The target is Regulatory protein RecX, from Bacteria.

Target sequence: MSASKTTHVYTPAQAFVKIASFCAYQERTQQEVRIKLYEYGIKSAEVEEIIVKLIEDNFLNEERFAKAFAGGKFRVKKWGRNKIIRELEMRGLSPYCIKSGLKEIEEDDYVSTIHQIIDKKSRESTVKNIYQKTHKIAQYLISRGFESDLVWDILKAGARD

Starting binder sequence: MDEELLDEFADAYGRLDDERRRRIVERVRSAENPADIAFALRDIGVDPEPFLEFVYERADGDAESALRAARSFFRRIEERYRRRRR

Backbone model:
Amino acid sequence: MSASKTTHVYTPAQAFVKIASFCAYQERTQQEVRIKLYEYGIKSAEVEEIIVKLIEDNFLNEERFAKAFAGGKFRVKKWGRNKIIRELEMRGLSPYCIKSGLKEIEEDDYVSTIHQIIDKKSRESTVKNIYQKTHKIAQYLISRGFESDLVWDILKAGARD
Amino acid sequence: MDEELLDEFADAYGRLDDERRRRIVERVRSAENPADIAFALRDIGVDPEPFLEFVYERADGDAESALRAARSFFRRIEERYRRRRR
């Protein structure tokens, strides 16, 4: 035991309880769990054994993480699917988990949100030229992760002569 | 089991309205693993770590025994809540 530092190394059994609590507090990715277990002083082989147990006992589930993340980012931050996908990929989630997570976003809600953003941005805009205004709104939506084809389909439908 | 800890959990459970208490009870009844019960306890605002200590001290390496220990802990919360109401 190191006399120069506060004792912070846990046995694997102690670490399991602490990491299970970490997972219960909030959905976690395997990346987050590995980092935390290394902080507890757990060696790589035991880290992977603990992760298997967390999955078996349902404390850790990347499909569940992806669903919570996608639903939350869409509902609260109004992120489009492309941005959500990029963020989940960065966190190391599988294509399967990402696809499953995106199913939490109902298509009608998604399209309705695009309309709401268009309406808000249109009312707030001081741009005089209608074509320039439409392009700025499209660029905004695309930058937030909404699919270009869908955005333009909606904008063109609204501008129908 | 620390009586003060059990009082803390019962207090948090008691601060819920009737609908939320019914919902927590149903989540515990329908739980398929100890994590489901830990999530329910998180949702009432208590630290789930002491609960997890209780569960995994009593579990013998299988999910079924862990779930039984988890349900046993929750029954003690409910019982304590009911007794303190009287």
């Amino acid at each position: 035991m190191s006399a120069s530092k506060t004792t912070h190394v846990y046995t694997p059994a102690q670490a399991f309880v602490k990491i299970a609590s970490f997972c219960a507090y909030q959905e976690r990715t395997q990346q987050e769990v590995r980092i935390k277990l290394y902080e507890y002083g757990i060696k790589s082989a035991e880290v992977e054994e603990i992760i298997v147990k967390l999955i078996e006992d349902n404390f850790l589930n990347e499909e569940r993480f992806a669903k919570a993340f996608a639903g939350g980012k869409f509902r609260v931050k109004k992120w489009g699917r492309n941005k959500i996908i990029r963020e989940l990929e960065m966190r190391g989630l599988s294509p399967y988990c990402i696809k499953s997570g995106l199913k939490e976003i109902e298509e009608d809600d998604y399209v309705s949100t695009i309309h709401q953003i268009i309406d808000k941005k249109s009312r707030e805009s001081t741009v005089k030229n209608i074509y320039q205004k439409t392009h700025k709104i499209a660029q905004y939506l695309i930058s937030r992760g909404f699919e270009s084809d869908l955005v333009w389909d909606i904008l063109k439908a609204g501008a129908r002569d | 089991m620390d009586e003060e800890l059990l009082d803390e959990f019962a207090d948090a459970y008691g601060r819920l309205d009737d609908e939320r208490r019914r919902r927590i009870v149903e989540r515990v009844r329908s739980a398929e693993n100890p994590a489901d019960i830990a999530f329910a306890l998180r949702d009432i605002g208590v630290d789930p770590e002491p609960f997890l200590e209780f569960v995994y001290e009593r579990a013998d390496g299988d999910a079924e025994s862990a779930l039984r220990a988890a349900r046993s802990f929750f029954r003690r919360i409910e019982e304590r809540y009911r007794r303190r109401r009287r």

Every structure and every verdict below was computed rather than measured in a laboratory, so whether any of these designs really binds is unknown.

### Mutant 1: N33A and A35Q

This mutant changed two neighbours in the binder, Asn33 in a loop and Ala35 near the start of helix 3, and together the edits were predicted to be severely damaging. In the starting design, Asn33 rested against the target's Asp57 and Asn58, while Ala35 sat against Asn58 and Phe59. Ala33 kept only a faint touch on the first pair. Gln35 still reached both of its partners, so the larger side chain did not cost that contact. Nearby, the binder's Phe39 lost its contact with the target's Arg64, although the side chain of Arg42 gained a hydrogen bond to the backbone of the target's Tyr25. One plausible reason for the drop is that alanine has no polar group to offer the polar Asp57 and Asn58, but the two edits came together and their effects cannot be separated. The starting design remained the running best.

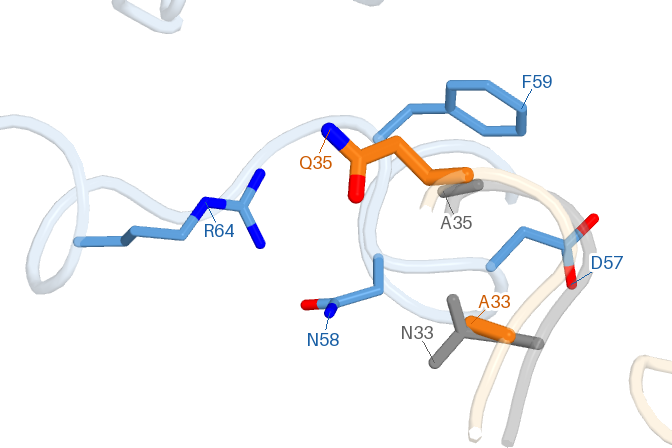
Close-up of N33A and A35Q, with the old side chains in gray, the new ones in orange and the target's Asp57, Asn58, Phe59 and Arg64 in blue. Dashes in these pictures mark polar contacts in a single prediction; some don't hold up in repeat predictions, and the text doesn't count them.

### Mutant 2: R42V

R42V, on helix 3 of the binder, was predicted to be advantageous. Arg42 had lain against the target's Tyr25, and its side chain had hydrogen-bonded to the backbone of Ala24. Val42 gave up that hydrogen bond but sat against both Ala24 and Tyr25. Around it, the binder's Asp47 gained a hydrogen bond to Tyr25, Pro48 exchanged Ala24 for Ser21, and Glu49 let go of Ser21. The likely reason is polarity: a small, greasy valine suits an alanine and an aromatic ring better than a charged arginine does. R42V was carried forward as the new running best.

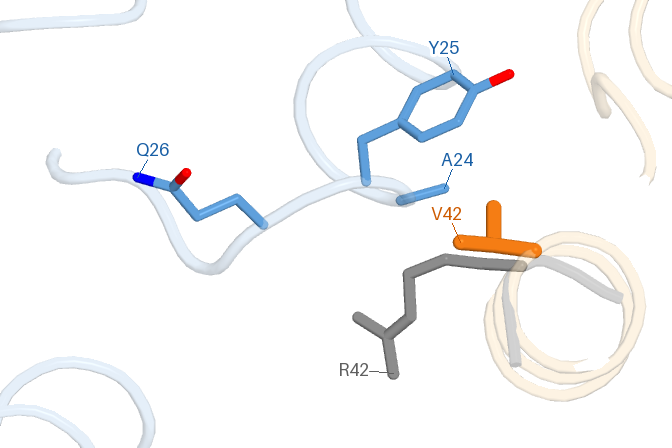
Close-up of R42V, with the target's Ala24, Tyr25 and Gln26 drawn.

### Mutant 3: A35H and L41I

Both edits fell on helix 3, and the pair was predicted to be harmless, level with the running best. His35 met the same target residues as Ala35 had, Asn58 and Phe59. Position 41 had no lasting contact with the target either before or after, and leucine and isoleucine are close in size and character. The neighbours changed more. The binder's Ala38 gained Phe59 and its Glu53 gained Val17, while Phe39 lost both Ala24 and Arg64, and Asp47 lost its hydrogen bond to Tyr25. These gains and losses may have roughly cancelled. Neither edit was kept.

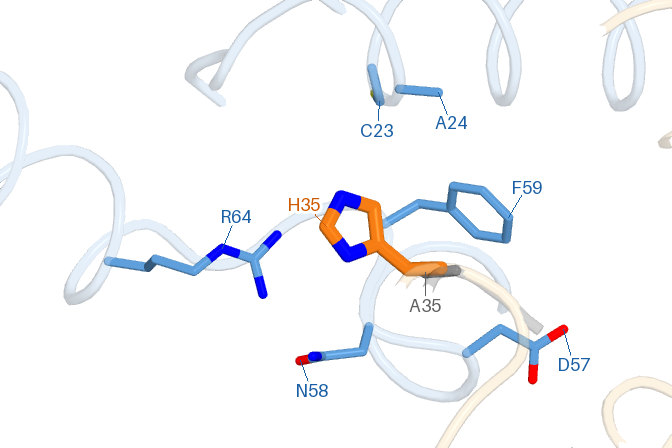
Close-up of A35H, with the target's Cys23, Ala24, Asp57, Asn58, Phe59 and Arg64 drawn.

### Mutant 4: F39S and A63N

Here a helix 3 aromatic became a small polar residue, and an alanine on helix 5 became asparagine. The combination was predicted to be tolerated, with no real change from the running best. Phe39 had been lying against the target's Ala24 and Arg64; Ser39 only grazed Ala24. At position 63, both the old alanine and the new asparagine made slight contact with Asp57. Elsewhere, the binder's Ala35 lost Asn58 and Asp47 lost its hydrogen bond to Tyr25. So much lost contact might have been expected to cost something, and the contacts do not explain why it did not. Nor can it be said whether A63N made up for F39S. The running best still carried only R42V.

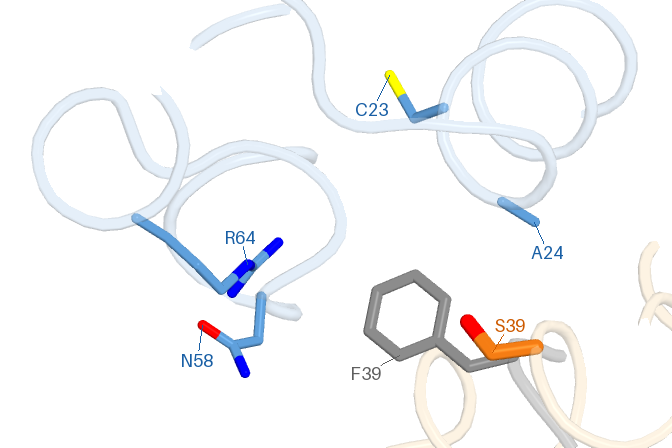
Close-up of F39S, with the target's Cys23, Ala24, Asn58 and Arg64 drawn.

### Mutant 5: S72A

S72A, on helix 5, made no appreciable difference in the prediction. Neither Ser72 nor Ala72 had a lasting contact with the target, and no other contact changed. The edit removed a hydroxyl group from a side chain that was not taking part in the interface, which fits a neutral result. It was not carried forward.

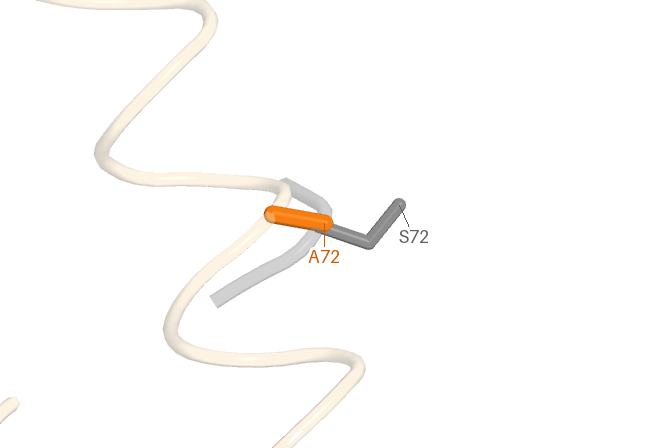
Close-up of S72A, where no target residue is close enough to be drawn.

### Mutant 6: A35K and F39Y

These two helix 3 edits, a new positive charge and an added hydroxyl, came out behind in the prediction. Lys35 still lay against the target's Asn58 and Phe59, as Ala35 had, but it now sat close to Arg64, which has the same charge. Tyr39 kept Ala24 and hydrogen-bonded to Glu27 and Arg64, replacing the contact Phe39 had made with Arg64. The binder's Asn33 lost Asn58, and Asp47 lost its hydrogen bond to Tyr25. Repulsion between Lys35 and Arg64 probably contributed, though with both edits present the blame cannot be assigned. The running best was unchanged.

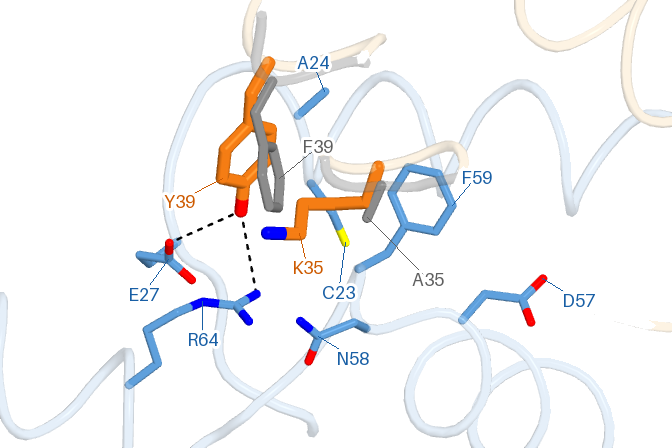
Close-up of A35K and F39Y, with the target's Cys23, Ala24, Glu27, Asp57, Asn58, Phe59 and Arg64 drawn.

### Mutant 7: P34A

P34A, at the first residue of helix 3, was predicted to be harmless. Pro34 had touched the target's Asp57 and Phe59 only lightly, and Ala34 kept just the light touch on Phe59. The binder's Glu49 also regained contact with Ser21. With so little resting on this side chain, trimming it had little to disturb, which may be why the prediction held level. The proline stayed in the running best.

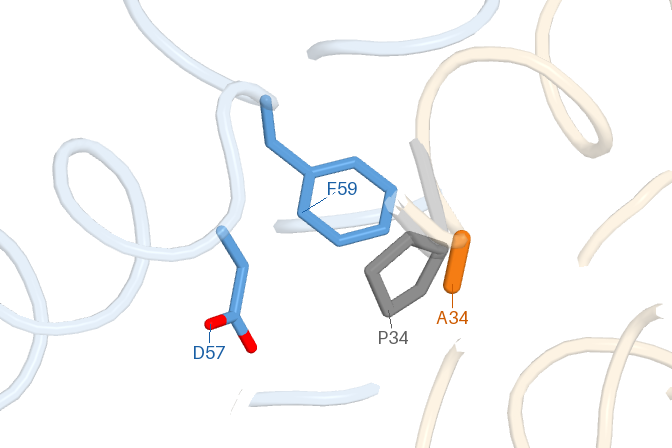
Close-up of P34A, with the target's Asp57 and Phe59 drawn.

### Mutant 8: A12S and V28A

One edit sat on helix 1 and the other on helix 2, and together they were predicted to be helpful. Neither position had a lasting contact with the target, before or after. The changes at the interface were mixed: the binder's Glu49 gained Ser21, Pro48 lost Ser21, and Asp47 lost its hydrogen bond to Tyr25. Those contacts do not account for the improvement, and nothing here shows which of the two edits mattered. Both were carried forward, so the new running best held R42V, A12S and V28A.

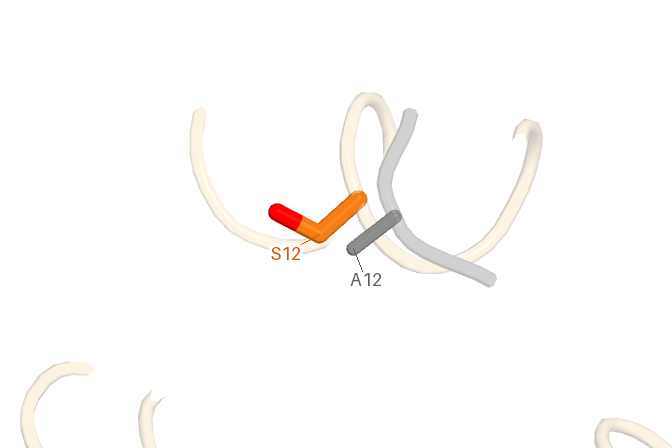
Close-up of A12S, with the old binder laid onto the new pose and no target residue close enough to be drawn.

### Mutant 9: A35H and A63S

This mutant brought histidine back to position 35, now alongside serine at position 63 on helix 5, and it was predicted to be harmful. Ser63 gained a hydrogen bond to the target's Asp57, where Ala63 had made no lasting contact. His35 kept Asn58 and Phe59, and the binder's Pro34 picked up Phe59. Against that, Phe39 lost Ala24 and Arg64, and Glu49 no longer lay against Lys18. The contacts explain this only in part, because the same losses at Phe39 went with a neutral result when A35H was paired with L41I. The running best stood.

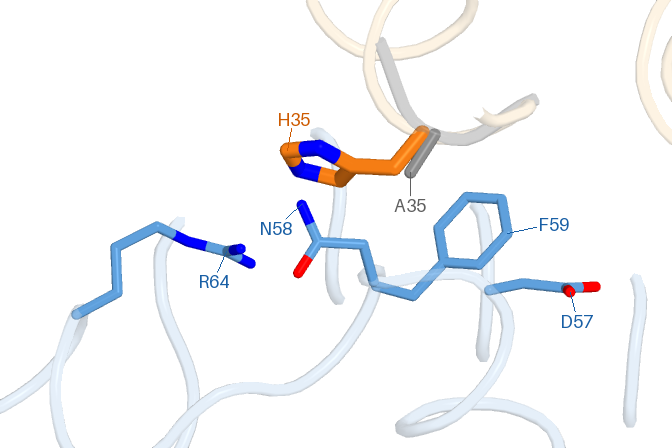
Close-up of A35H, with the target's Asp57, Asn58, Phe59 and Arg64 drawn.

### Mutant 10: F9D

F9D swapped a large aromatic on helix 1 for a negatively charged residue, and it fell behind the running best in the prediction. Position 9 made no lasting contact with the target in either form. Farther away, the binder's Glu49 exchanged Ser21 for Val17, and the backbone of Gly61 lost its hydrogen bond to the target's Lys53. Phe9 may instead help hold the binder's own helices together, a role a charged side chain would fill poorly, but the contacts do not show this directly. Phe9 was retained.

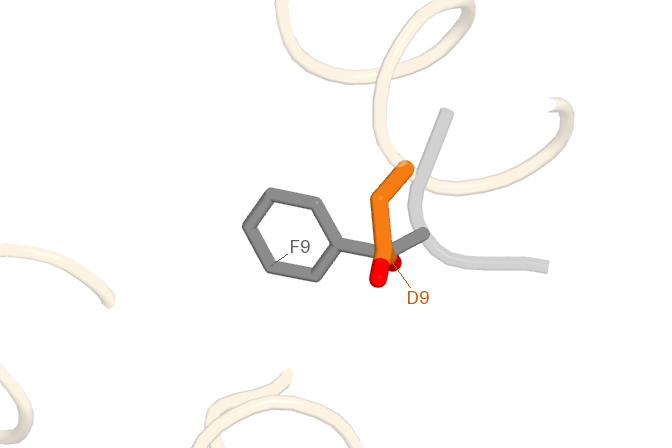
Close-up of F9D, where no target residue is close enough to be drawn.

### Mutant 11: N33D

N33D, in the loop before helix 3, was predicted to be damaging. In the running best, Asn33 made only light contact with the target's Asp57 and Asn58. Asp33 had no lasting contact at all, and the binder was modelled in a different pose. The two side chains are similar in size, so charge is the likelier reason: a negative aspartate would be repelled by the target's Asp57. The asparagine stayed.

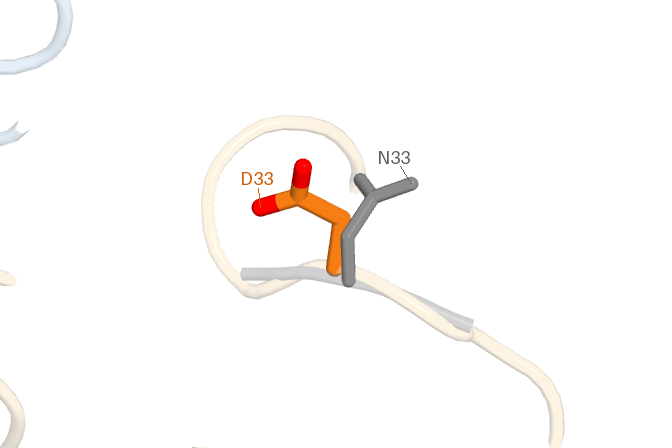
Close-up of N33D, with the old binder laid onto the new pose and no target residue close enough to be drawn.

### Mutant 12: A35H

This time the histidine on helix 3 was the only edit, and it was predicted to be severely harmful. The modelled binder shifted on the target, and His35 lost the contacts with Asn58 and Phe59 that Ala35 had made. The binder's Phe39 lost Ala24 and Arg64, and Glu49 lost its contact with Lys18. A bulkier, more polar side chain may fit poorly beside Phe59, yet the same histidine kept its contacts in both earlier pairings, so its effect seems to depend on the rest of the design. Ala35 was kept.

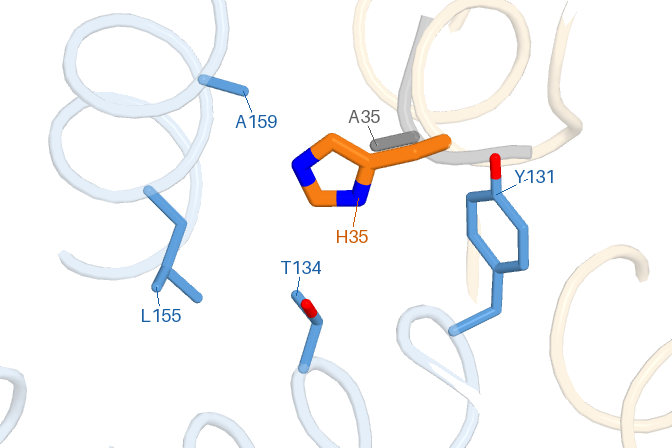
Close-up of A35H, with the old binder laid onto the new pose and the target's Tyr131, Thr134, Leu155 and Ala159 drawn.

### Mutant 13: A66L

A66L enlarged a greasy side chain on helix 5 and was predicted to be tolerated, neither better nor worse. Ala66 had no lasting contact with the target, whereas Leu66 brushed Lys53 and Asp57. The binder's Pro34 also gained Phe59. Leucine offers little to two charged residues beyond its bulk, which may be why the extra reach brought no predicted benefit. The edit was not adopted.

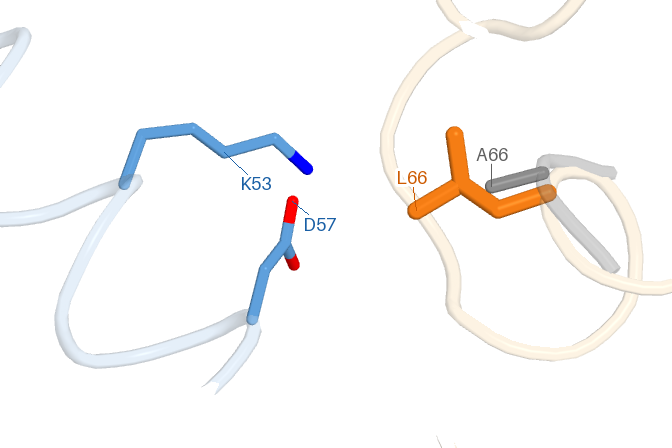
Close-up of A66L, with the target's Lys53 and Asp57 drawn.

### Mutant 14: E57A

E57A, on helix 4, left the prediction essentially where it was. Neither the charged glutamate nor the small alanine had a lasting contact with the target, and no other contact changed. Removing a charge that was not engaged with the target fits a neutral outcome. The running best kept its glutamate.

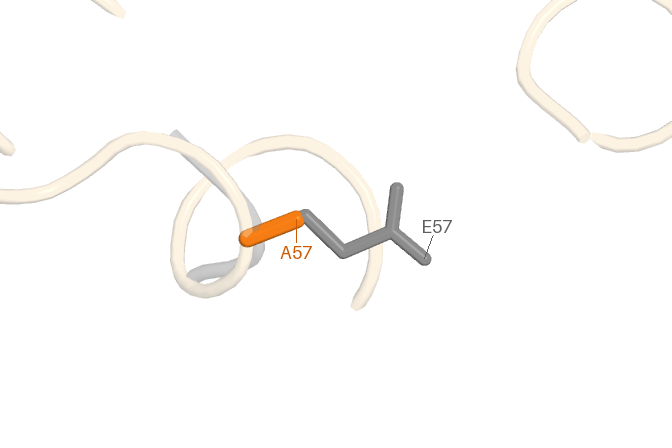
Close-up of E57A, where no target residue is close enough to be drawn.

### Mutant 15: D47M

D47M, in the loop before helix 4, was predicted to be harmless. Asp47 had lightly touched the target's Ser21 and Tyr25; Met47 touched only Tyr25. The binder's Pro34 gained Phe59, but Glu49 lost its salt bridge and its other contact with Lys18, and the backbone of Gly61 lost its hydrogen bond to Lys53. The contacts do not explain why these losses carried no predicted penalty. The edit was not carried forward.

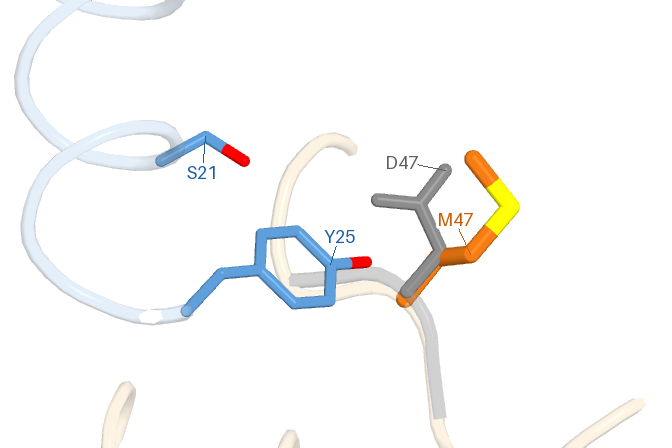
Close-up of D47M, with the target's Ser21 and Tyr25 drawn.

### The final design

The overall best was the starting design with R42V, A12S and V28A, and it was predicted to be far better than the start.

Final binder sequence: MDEELLDEFADSYGRLDDERRRRIVERARSAENPADIAFALVDIGVDPEPFLEFVYERADGDAESALRAARSFFRRIEERYRRRRR

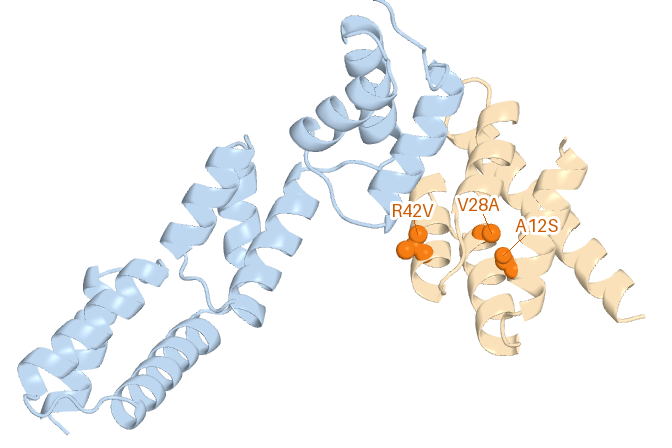
The whole final complex, with the target in pale blue, the binder in pale orange and the side chains that differ from the start as orange spheres.

### What this target wants from a binder

The predictions favor a binder that sets helices 3 and 4 against the target's Ala20, Ser21, Ala24, Tyr25 and Phe59. The clearest lesson is at position 42, where a small greasy valine facing Ala24 and Tyr25 was favored over arginine.

Position 35, beside Asn58 and Phe59, is best left as alanine. Histidine alone was predicted to be severely harmful, though it was harmless in one pairing. Lysine and glutamine appeared only in losing pairs, and lysine also brought a positive charge near Arg64. At position 33, a neutral, polar asparagine is the safer choice: aspartate, which places a negative charge near Asp57, was predicted to be damaging, and alanine was part of a losing pair.

In the final model, Leu52 lay against Ala20, Ser21 and Phe59, while Tyr56 lay against Phe16 and Phe59 and hydrogen-bonded to Asp57. A greasy residue and an aromatic one with a hydroxyl seem well suited there, but neither position was tested. Phe39 met Ala24 and Arg64, yet serine was tolerated there alongside A63N, so the need for an aromatic is unproven. Glu49 formed a salt bridge with Lys18, a sensible pairing of charges, but D47M lost it without a predicted penalty.

Finally, residues away from the interface deserve care. F9D was predicted to be harmful and the A12S and V28A pair helpful, all without direct contact with the target.